Editing a minibinder against a ricin B lectin domain

The target is a ricin B lectin domain-containing protein from Aspergillaceae.

Target sequence: MKTFLAIGTLAAFCQSALGLNPGAYTIGSAALQDSQVLSEIDDANGPLVFSTKNNDSNQVWIFNLTGTYREFLIQSQNGGYINCGTIPGSPCFSGDEPEIYIAEQVTDHGYELVAKQTGYFLRADGQNLKIAEYDGGQPDEEFILTSIQ

Starting binder sequence: MRTVRYRLIGDSIEVQVDDEPPQVYPISGDPIVVDNEDNVALIFWQRDPDGRVKAGSRLPVDNPIEQ

Structure prediction before any mutation:
């Protein structure tokens, strides 16, 4: 078989199979203005909020693969890991305890994030990041991941 | 009390809730099975007929999920 059919198949498969590339991102929300990105307050070990972009390390999130496709540890440039605990409605924090998140692209630039431990979707509830026990598909569950160089 | 069984069929997932007829959904990626003391759930992302990924689905269950 010639490889040209495989190239067409690979192109479609690559769009879905490659997933999110590891690297540094800002994290926005489809439910918020484009200027609002996920931020550490003051330092690591605090609650996470969406706030106006400031070009600082407290808004830079490193997505590192855990060795499994689409599974990431998400760590601020300051070293804190995103951790949302296990209780629906609970706020997410940046801290020393890592948590694995599954990232699945649902729009051209939007991703849903699911905590692997609980299967709960991350949600932007106003300016706060939380977990929720409902299905995906809401704008407040769609995160805009923008690569930083 | 909700019982969920699933199996993978090609690029799709067959899901049966309780004694209802099985439903088959085209999916993106593997499903996520959460099976711990306080939380049992099946999570998967469906594809629409265009092949685009729809929002994820979360099916909470009361009993261990069978494959």
């Amino acid at each position: 078989m010639k490889t040209f059919l495989a190239i067409g198949t690979l192109a479609a498969f690559c769009q879905s199979a490659l997933g999110l590339n590891p690297g540094a991102y800002t994290i926005g929300s489809a439910a918020l203005q484009d200027s609002q990105v996920l931020s550490e307050i003051d330092d690591a070990n605090g609650p996470l909020v969406f706030s106006t972009k400031n070009n600082d390390s407290n808004q830079v999130w490193i997505f590192n693969l855990t060795g499994t496709y689409r599974e990431f540890l998400i760590q601020s440039q300051n070293g804190g890991y995103i951790n949302c605990g296990t209780i629906p409605g609970s706020p997410c924090f940046s801290g020393d305890e890592p948590e694995i998140y599954i990232a699945e692209q649902v729009t051209d630039h939007g991703y849903e994030l699911v905590a692997k431990q609980t299967g709960y979707f991350l949600r932007a509830d106003g300016q706060n990041l939380k977990i929720a026990e409902y299905d995906g598909g809401q704008p407040d569950e769609e995160f805009i991941l923008t690569s930083i160089q | 009390m909700r019982t969920v069984r699933y199996r993978l069929i090609g690029d799709s997932i067959e899901v049966q809730v309780d004694d209802e007829p099985p439903q088959v959904y085209p999916i993106s990626g593997d499903p996520i099975v959460v099976d711990n003391e306080d939380n049992v759930a099946l999570i998967f992302w469906q594809r629409d007929p265009d092949g685009r990924v729809k929002a994820g689905s979360r099916l909470p269950v009361d009993n261990p999920i069978e494959q």

Nothing here has been tested in an assay: all structures and effects on binding are computed predictions.

1. In the starting binder, the first parent sequence, strand residue Val34 packs against target Thr118, and Asn39 hydrogen-bonds to that threonine's backbone. Is Val34Met+Asn39Gln predicted to enhance affinity, reduce it or be neutral? Result: Predicted affinity-reducing. The variant finds no reliable placement on the target. Both side chains lengthen, which may crowd the area around Thr118.

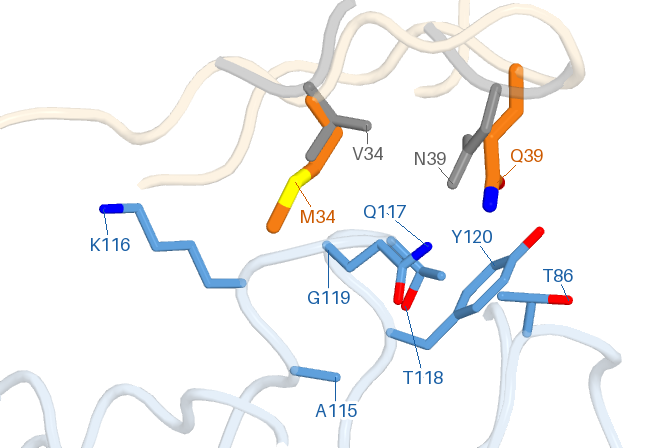
Val34Met+Asn39Gln overlaid on the parent's pose near target Thr118 and Tyr120, with old side chains gray, new ones orange and target residues blue. These views use one predicted model apiece and draw its polar contacts as dashes; the text follows the consensus of the predictions, so the two can differ.

2. Binder Ile32 rests on target Ile102, strand against strand, while binder Asn39 bonds to the target's Thr118 backbone. What is the predicted binding outcome of Ile32Val+Asn39Asp? Result: No meaningful shift. Valine still reaches Ile102, and aspartate hydrogen-bonds to target Tyr120 instead. Both edits preserve approximate shape, and one polar contact seems to substitute for another. The parent sequence stays.

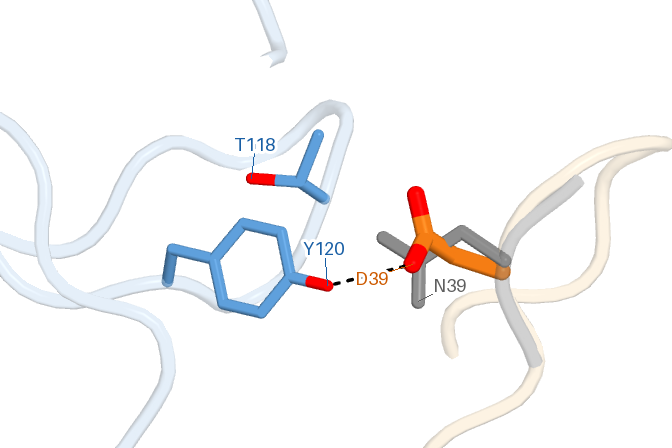
Asn39Asp with target Thr118 and Tyr120.

3. The binder's loop residue Trp45 covers target Ile102, Glu104 and Val114 and hydrogen-bonds to Glu112. Its strand residue Ser57 only grazes target Phe121 and Asp135. Is predicted binding lower or higher after Trp45Arg+Ser57Asn? Result: Lower, with no dependable bound arrangement. Arginine might seem suited to the glutamates, but probably cannot replace a broad ring over the nonpolar residues. Asn57 may also contribute.

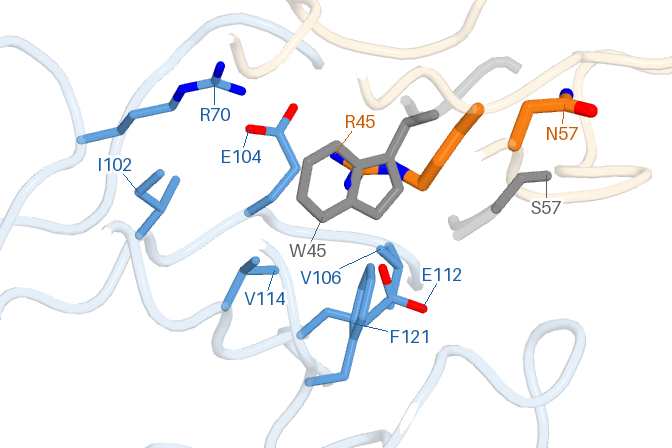
Trp45Arg+Ser57Asn with target Ile102, Glu104, Glu112, Val114 and Phe121.

4. Binder Val34 leans on target Thr118, and binder Ser57 lies at the margin of the interface. Would you classify Val34Ile+Ser57Ala as affinity-enhancing, affinity-reducing or neutral? Result: Predicted neutral, so it is not kept. Ile34 retains the Thr118 contact, and Ala57 brushes target Phe121 and Tyr134. The binder's Asn39 hydrogen bond disappears, as does packing of its Trp45 on target Ile102 and its Ala55 on target Gly136, suggesting these contacts have some slack.

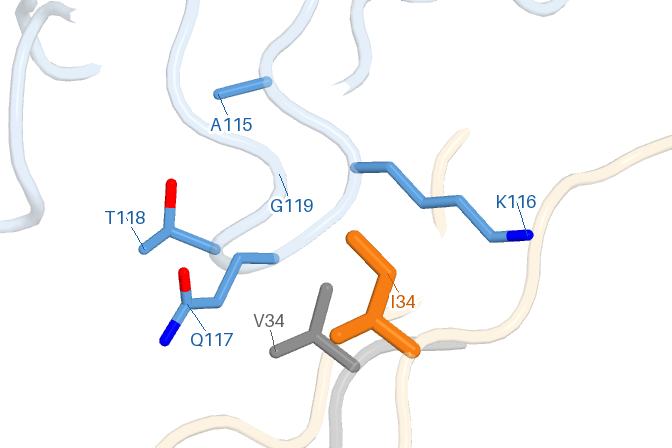
Val34Ile beside target Gln117, Thr118 and Gly119.

5. Binder Ala55, in a loop, sits against target Gly136. Binder Arg58, on a strand, hydrogen-bonds to the backbone of target Thr118 and Gly119, packs on Tyr120 and bonds through its own backbone to Asp135. How is binding expected to respond to Ala55Leu+Arg58Asn? Result: A large predicted reduction, leaving the binder's position uncertain. Asparagine is probably too short to cover Gly119 and Tyr120, and leucine may be too bulky beside Gly136.

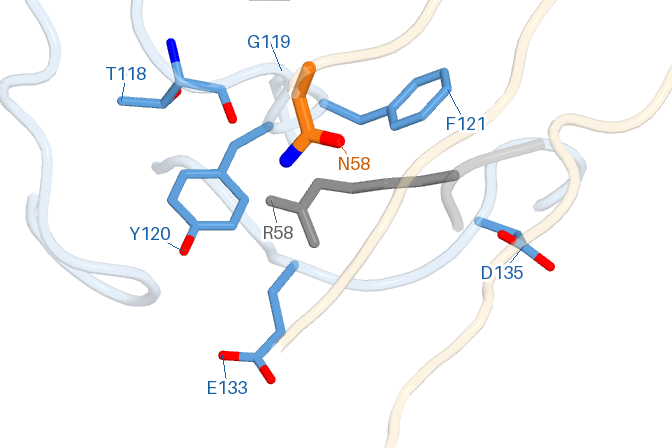
Arg58Asn superimposed on the parent's pose, with target Thr118, Gly119, Tyr120 and Asp135.

6. Two binder loop residues share target Glu104: Ser28 hydrogen-bonds to it, and Trp45 lies across it and the neighboring Ile102 and Val114. Does Ser28Lys+Trp45Lys lower or raise predicted binding? Result: Much lower, and no convincing complex emerges. Positive charge near the glutamates evidently does not suffice, perhaps because flexible lysines reproduce neither serine's short reach nor tryptophan's flat surface.

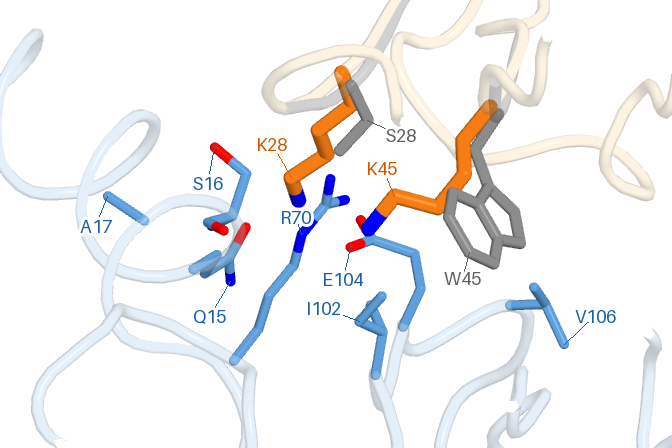
Ser28Lys+Trp45Lys set on the parent's pose, with target Arg70, Ile102 and Glu104.

7. Binder Ser28 offers a hydrogen bond to target Glu104, and binder Ile32 makes a nonpolar contact with target Ile102. Should Ser28Pro+Ile32Thr enhance affinity, reduce it or leave it alone? Result: Predicted strongly affinity-reducing, without a trustworthy binding geometry. Proline removes the hydroxyl and constrains the loop, while threonine brings polarity to a greasy contact. Either could be responsible.

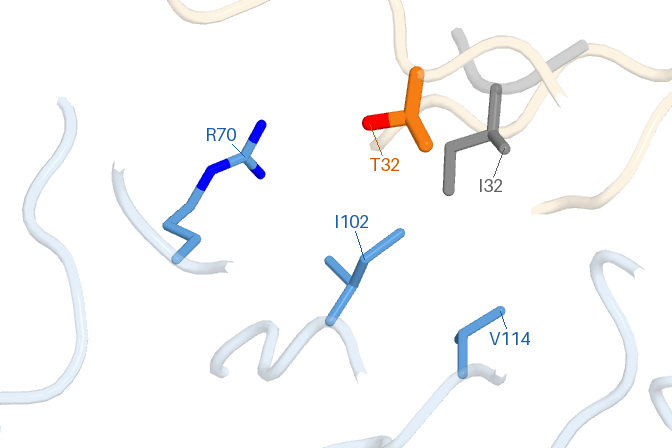
Ile32Thr with target Arg70, Ile102 and Val114.

8. In one binder loop, Lys54 scarcely meets target Val106, and Ala55 packs against target Gly136. What outcome is predicted for Lys54Tyr+Ala55Leu? Result: A large reduction, with the docking left unresolved. Ala55Leu also appears in variant 5, strengthening the suspicion that there is little room here, although neither variant tests it alone.

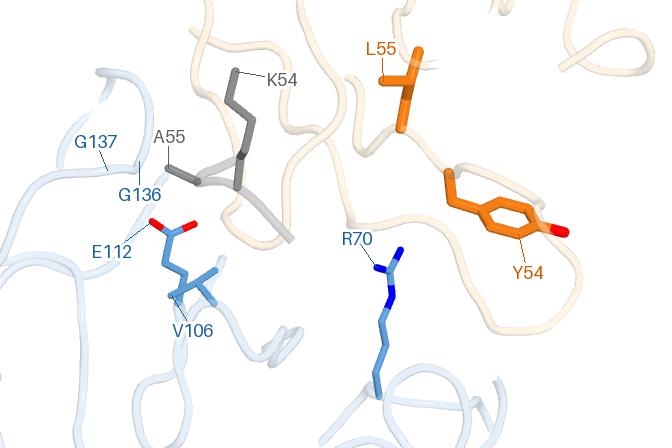
Lys54Tyr+Ala55Leu placed on the parent's pose, near target Val106, Gly136 and Gly137.

9. The binder's loop residue Arg47 has no persistent target contact, whereas its Arg58 engages target Thr118, Gly119, Tyr120 and Asp135. Is modelled binding lower or higher after Arg47Phe+Arg58Leu? Result: Lower, and the binder cannot be placed with confidence. Short, branched leucine may fit poorly along Gly119 and Tyr120, though Phe47 could instead disturb the binder's own loop.

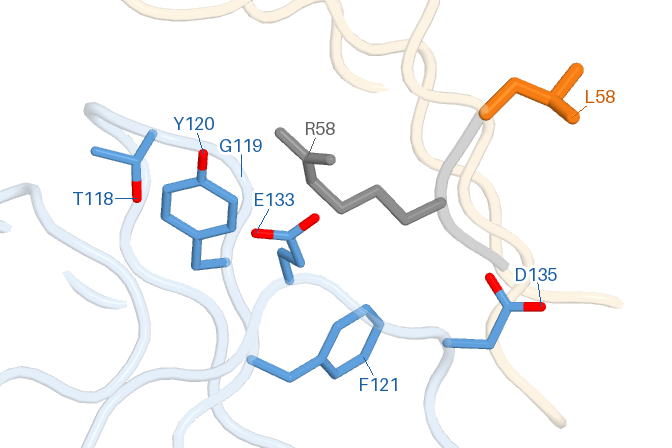
Arg58Leu overlaid on the parent's pose, with target Gly119, Tyr120 and Asp135.

10. Binder Asp30, in a loop, hydrogen-bonds through its backbone to target Arg70, while binder Trp45 combines packing with a hydrogen bond to target Glu112. Is Asp30Asn+Trp45Phe affinity-enhancing, affinity-reducing or neutral? Result: Predicted strongly affinity-reducing, with no credible bound structure. Phenylalanine is smaller and lacks the indole NH, so aromatic character alone may be insufficient. Removing a negative charge near Arg70 could matter too.

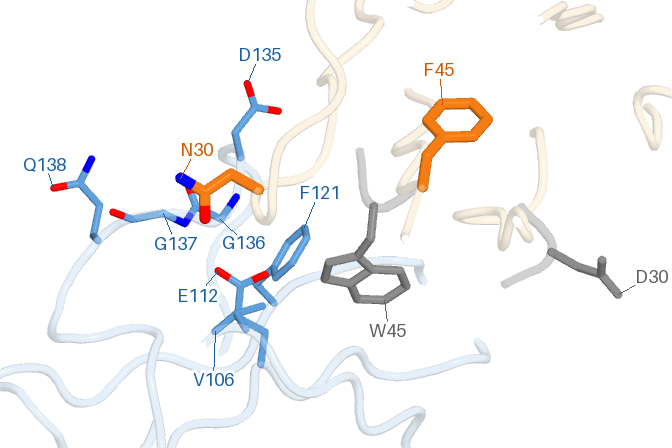
Asp30Asn+Trp45Phe mapped onto the parent's pose, with target Val106, Glu112 and Phe121.

11. Binder Ile32 touches target Ile102, and binder Asn39 reaches the backbone of target Thr118. What is the expected binding outcome of Ile32Thr+Asn39Arg? Result: A predicted reduction. Thr32 still packs on Ile102, but Arg39 merely skims target Tyr120. Binder residues 55 and 56 lose their contacts with target Gly136, and binder Arg58 loses its bond to target Asp135. The long arginine may shift this edge of the interface. Since a complex survives with Thr32, proline becomes the likelier cause of the uncertain geometry in variant 7.

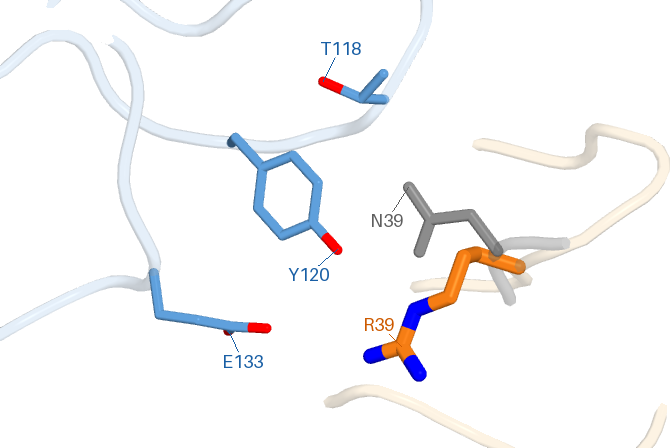
Asn39Arg with target Thr118, Tyr120 and Glu133.

12. Binder Ser57 makes only glancing contact, while its neighbor Arg58 packs on target Tyr120 and bonds to Thr118, Gly119 and Asp135. Is predicted binding lower or higher after Ser57Thr+Arg58Met? Result: Higher, and this variant becomes the parent sequence. Met58 gives up the hydrogen bonds but packs on target Gly119, Tyr120 and Tyr134, which Thr57 also grazes. Binder Asp38 gains contacts with target Thr86 and Gln117, and binder Asn39 with target Tyr120. A long, unbranched side chain plausibly suits this aromatic surface even without charge, but the gain belongs to the pair of edits.

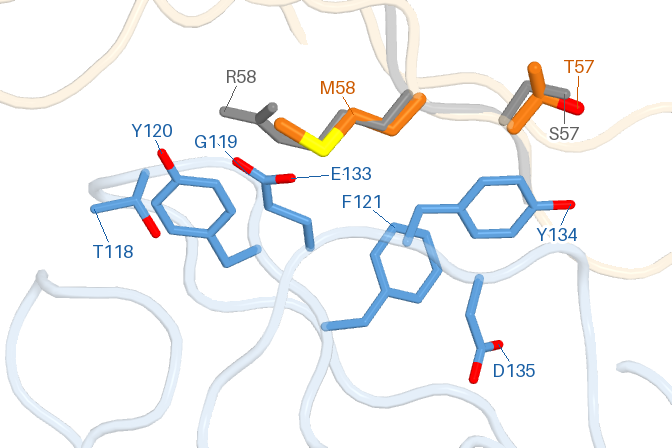
Ser57Thr+Arg58Met with target Gly119, Tyr120 and Tyr134.

13. Binder Asn39 now hydrogen-bonds to the target's Thr118 backbone and packs against Thr118 and Tyr120, while binder Thr57 just reaches target Tyr134. How would you classify the effect of Asn39Pro+Thr57Asn on affinity? Result: Predicted strongly affinity-reducing, with no settled placement. Proline lacks a backbone NH and may distort the strand. Asn57, shared with variant 3, is also suspect.

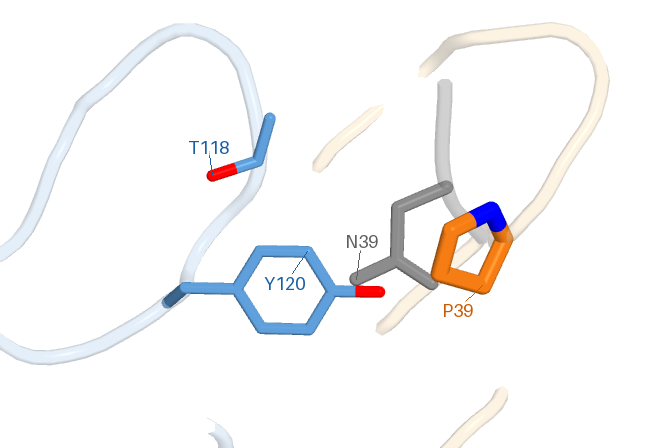
Asn39Pro superimposed on the parent's pose, beside target Thr118 and Tyr120.

14. Binder Met58 lies on target Gly119, Tyr120 and Tyr134. Binder Glu66, on the last strand, has no lasting target contact. What is the predicted outcome of Met58Arg+Glu66Lys? Result: No meaningful shift, so the parent sequence stands. Arg58 recovers its hydrogen bonds and packs on target Tyr120 and Glu133, while Lys66 stays uninvolved. Binder Ser28, Trp45 and Val53 gain contacts with target Arg70, Phe121 and Glu104, respectively, but binder Asp38 loses its contacts and Asn39 some packing. These exchanges may roughly cancel.

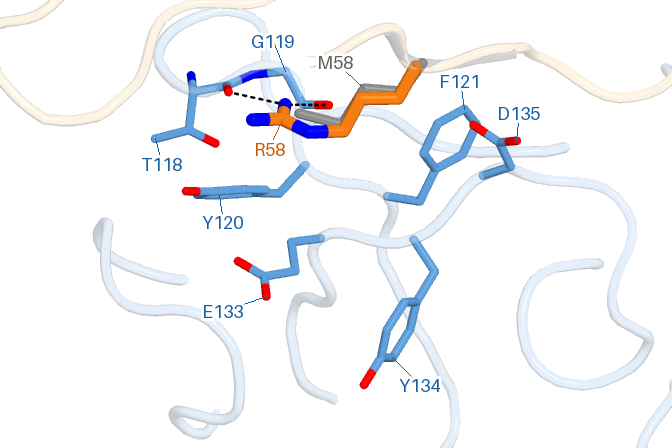
Met58Arg with target Thr118, Gly119, Tyr120, Glu133 and Asp135.

15. In the parent sequence, Ala55 rests on target Gly137, and Met58 spans target Gly119, Tyr120 and Tyr134. Does predicted binding fall or rise after Ala55Gly+Met58Phe? Result: It falls. Gly55 only brushes the target. Phe58 keeps Gly119 and Tyr120, trades Tyr134 for Glu133 and makes a backbone hydrogen bond to Asp135, while binder Asp38 leaves target Thr86. Glycine may loosen the loop, or the rigid ring may adapt less well than methionine.

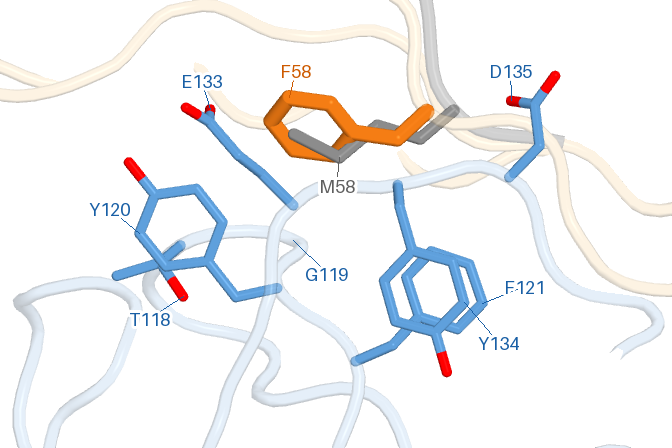
Met58Phe with target Gly119, Tyr120, Glu133 and Tyr134.

16. Binder Met58 packs against target Gly119 and both nearby tyrosines, while binder Pro64, on the last strand, makes no steady contact. Is Met58Arg+Pro64Leu affinity-enhancing, affinity-reducing or neutral? Result: Predicted strongly affinity-enhancing, making this the parent sequence. Arg58 again bonds to target Thr118, Gly119 and Asp135 and packs on Tyr120. Binder Ser28 and Trp45 gain target Arg70, and binder Ile32 gains target Val114, although binder Asp38 and Asn39 lose contacts as in variant 14. That variant also restores arginine without a predicted gain, pointing toward Leu64 or the combination. Leu64 has no steady target contact, so any benefit is probably indirect, perhaps a more regular strand once proline is gone.

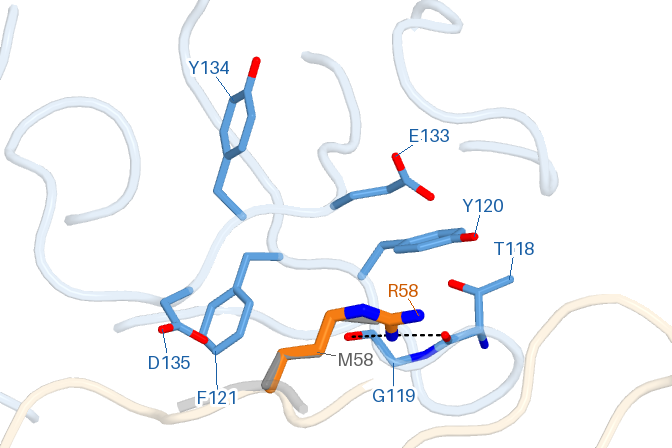
Met58Arg with target Thr118, Gly119, Tyr120 and Asp135.

17. Binder Ser28 hydrogen-bonds to target Glu104 and, through its backbone, to Arg70. The binder's loop residue Val53 packs on that same glutamate. What does Ser28Lys+Val53Tyr do to predicted binding? Result: A large reduction. Lys28 bonds to the target's Gln105 backbone instead, and Tyr53 spreads over target Gln105, Val106, Thr107 and Asp108. Binder Asn39 regains packing on target Thr118, but binder Ile32 loses target Val114 and binder Trp45 loses target Arg70. Both larger residues abandon Glu104, and their new contacts apparently cannot compensate.

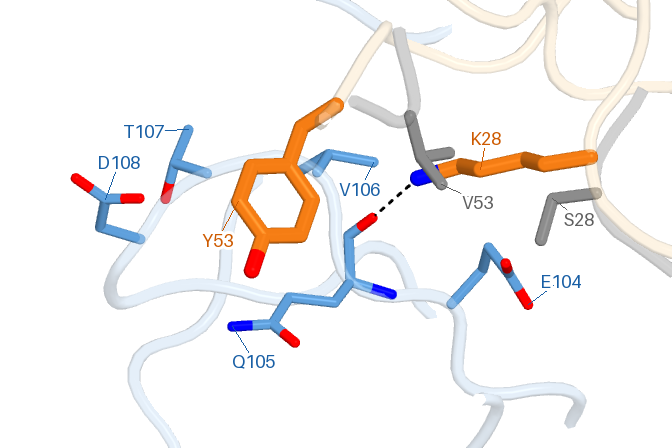
Ser28Lys+Val53Tyr along target Glu104 through Asp108.

18. Binder Arg52, in a loop, forms a salt bridge with target Asp108, while binder Lys54 lightly touches target Val106. Is modelled binding lower or higher after Arg52Phe+Lys54Arg? Result: Lower. Phe52 finds no stable partner, and Arg54 remains as marginal as lysine. Losing the salt bridge is the likeliest explanation.

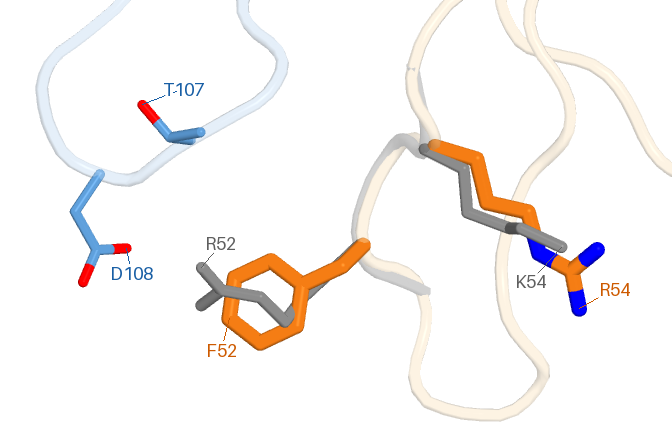
Arg52Phe+Lys54Arg near target Thr107 and Asp108.

The best design is variant 16, with a confidently modelled interface and predicted binding far better than at the start. It carries Ser57Thr+Pro64Leu, with position 58 returned to arginine.

Final binder sequence: MRTVRYRLIGDSIEVQVDDEPPQVYPISGDPIVVDNEDNVALIFWQRDPDGRVKAGTRLPVDNLIEQ

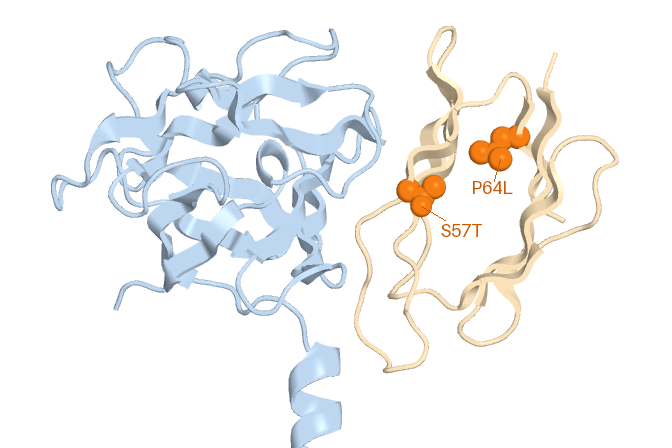
The final complex, with the target pale blue, the binder pale orange and side chains that differ from the start as orange spheres.

The predictions favor tryptophan at binder position 45, covering target Ile102, Glu104 and Val114 while hydrogen-bonding to Glu112. They favor isoleucine or valine at binder positions 32 and 34, against target Ile102 and Thr118, and a long, unbranched arginine or methionine at 58, along target Gly119 and Tyr120. Binder Ile43, packed on target Gly119 and Phe121, and Gly56, bonded to target Glu112 and Gly136, also carry the interface but are never varied.

Around these, the predictions favor binder Ser28 and Val53 at target Glu104, binder Asp30 near target Arg70, and binder Arg52 opposite target Asp108. Compact residues suit the binder's other sites: asparagine or aspartate at 39, alanine at 55 and threonine at 57. Leucine at 64 may help indirectly. They disfavor replacing Trp45, proline at 28 or 39, lysine at 28, longer side chains at 39, bulk at 53 or 55, asparagine at 57, and short residues at 58. Because every variant pairs two edits, each single-position preference remains an inference.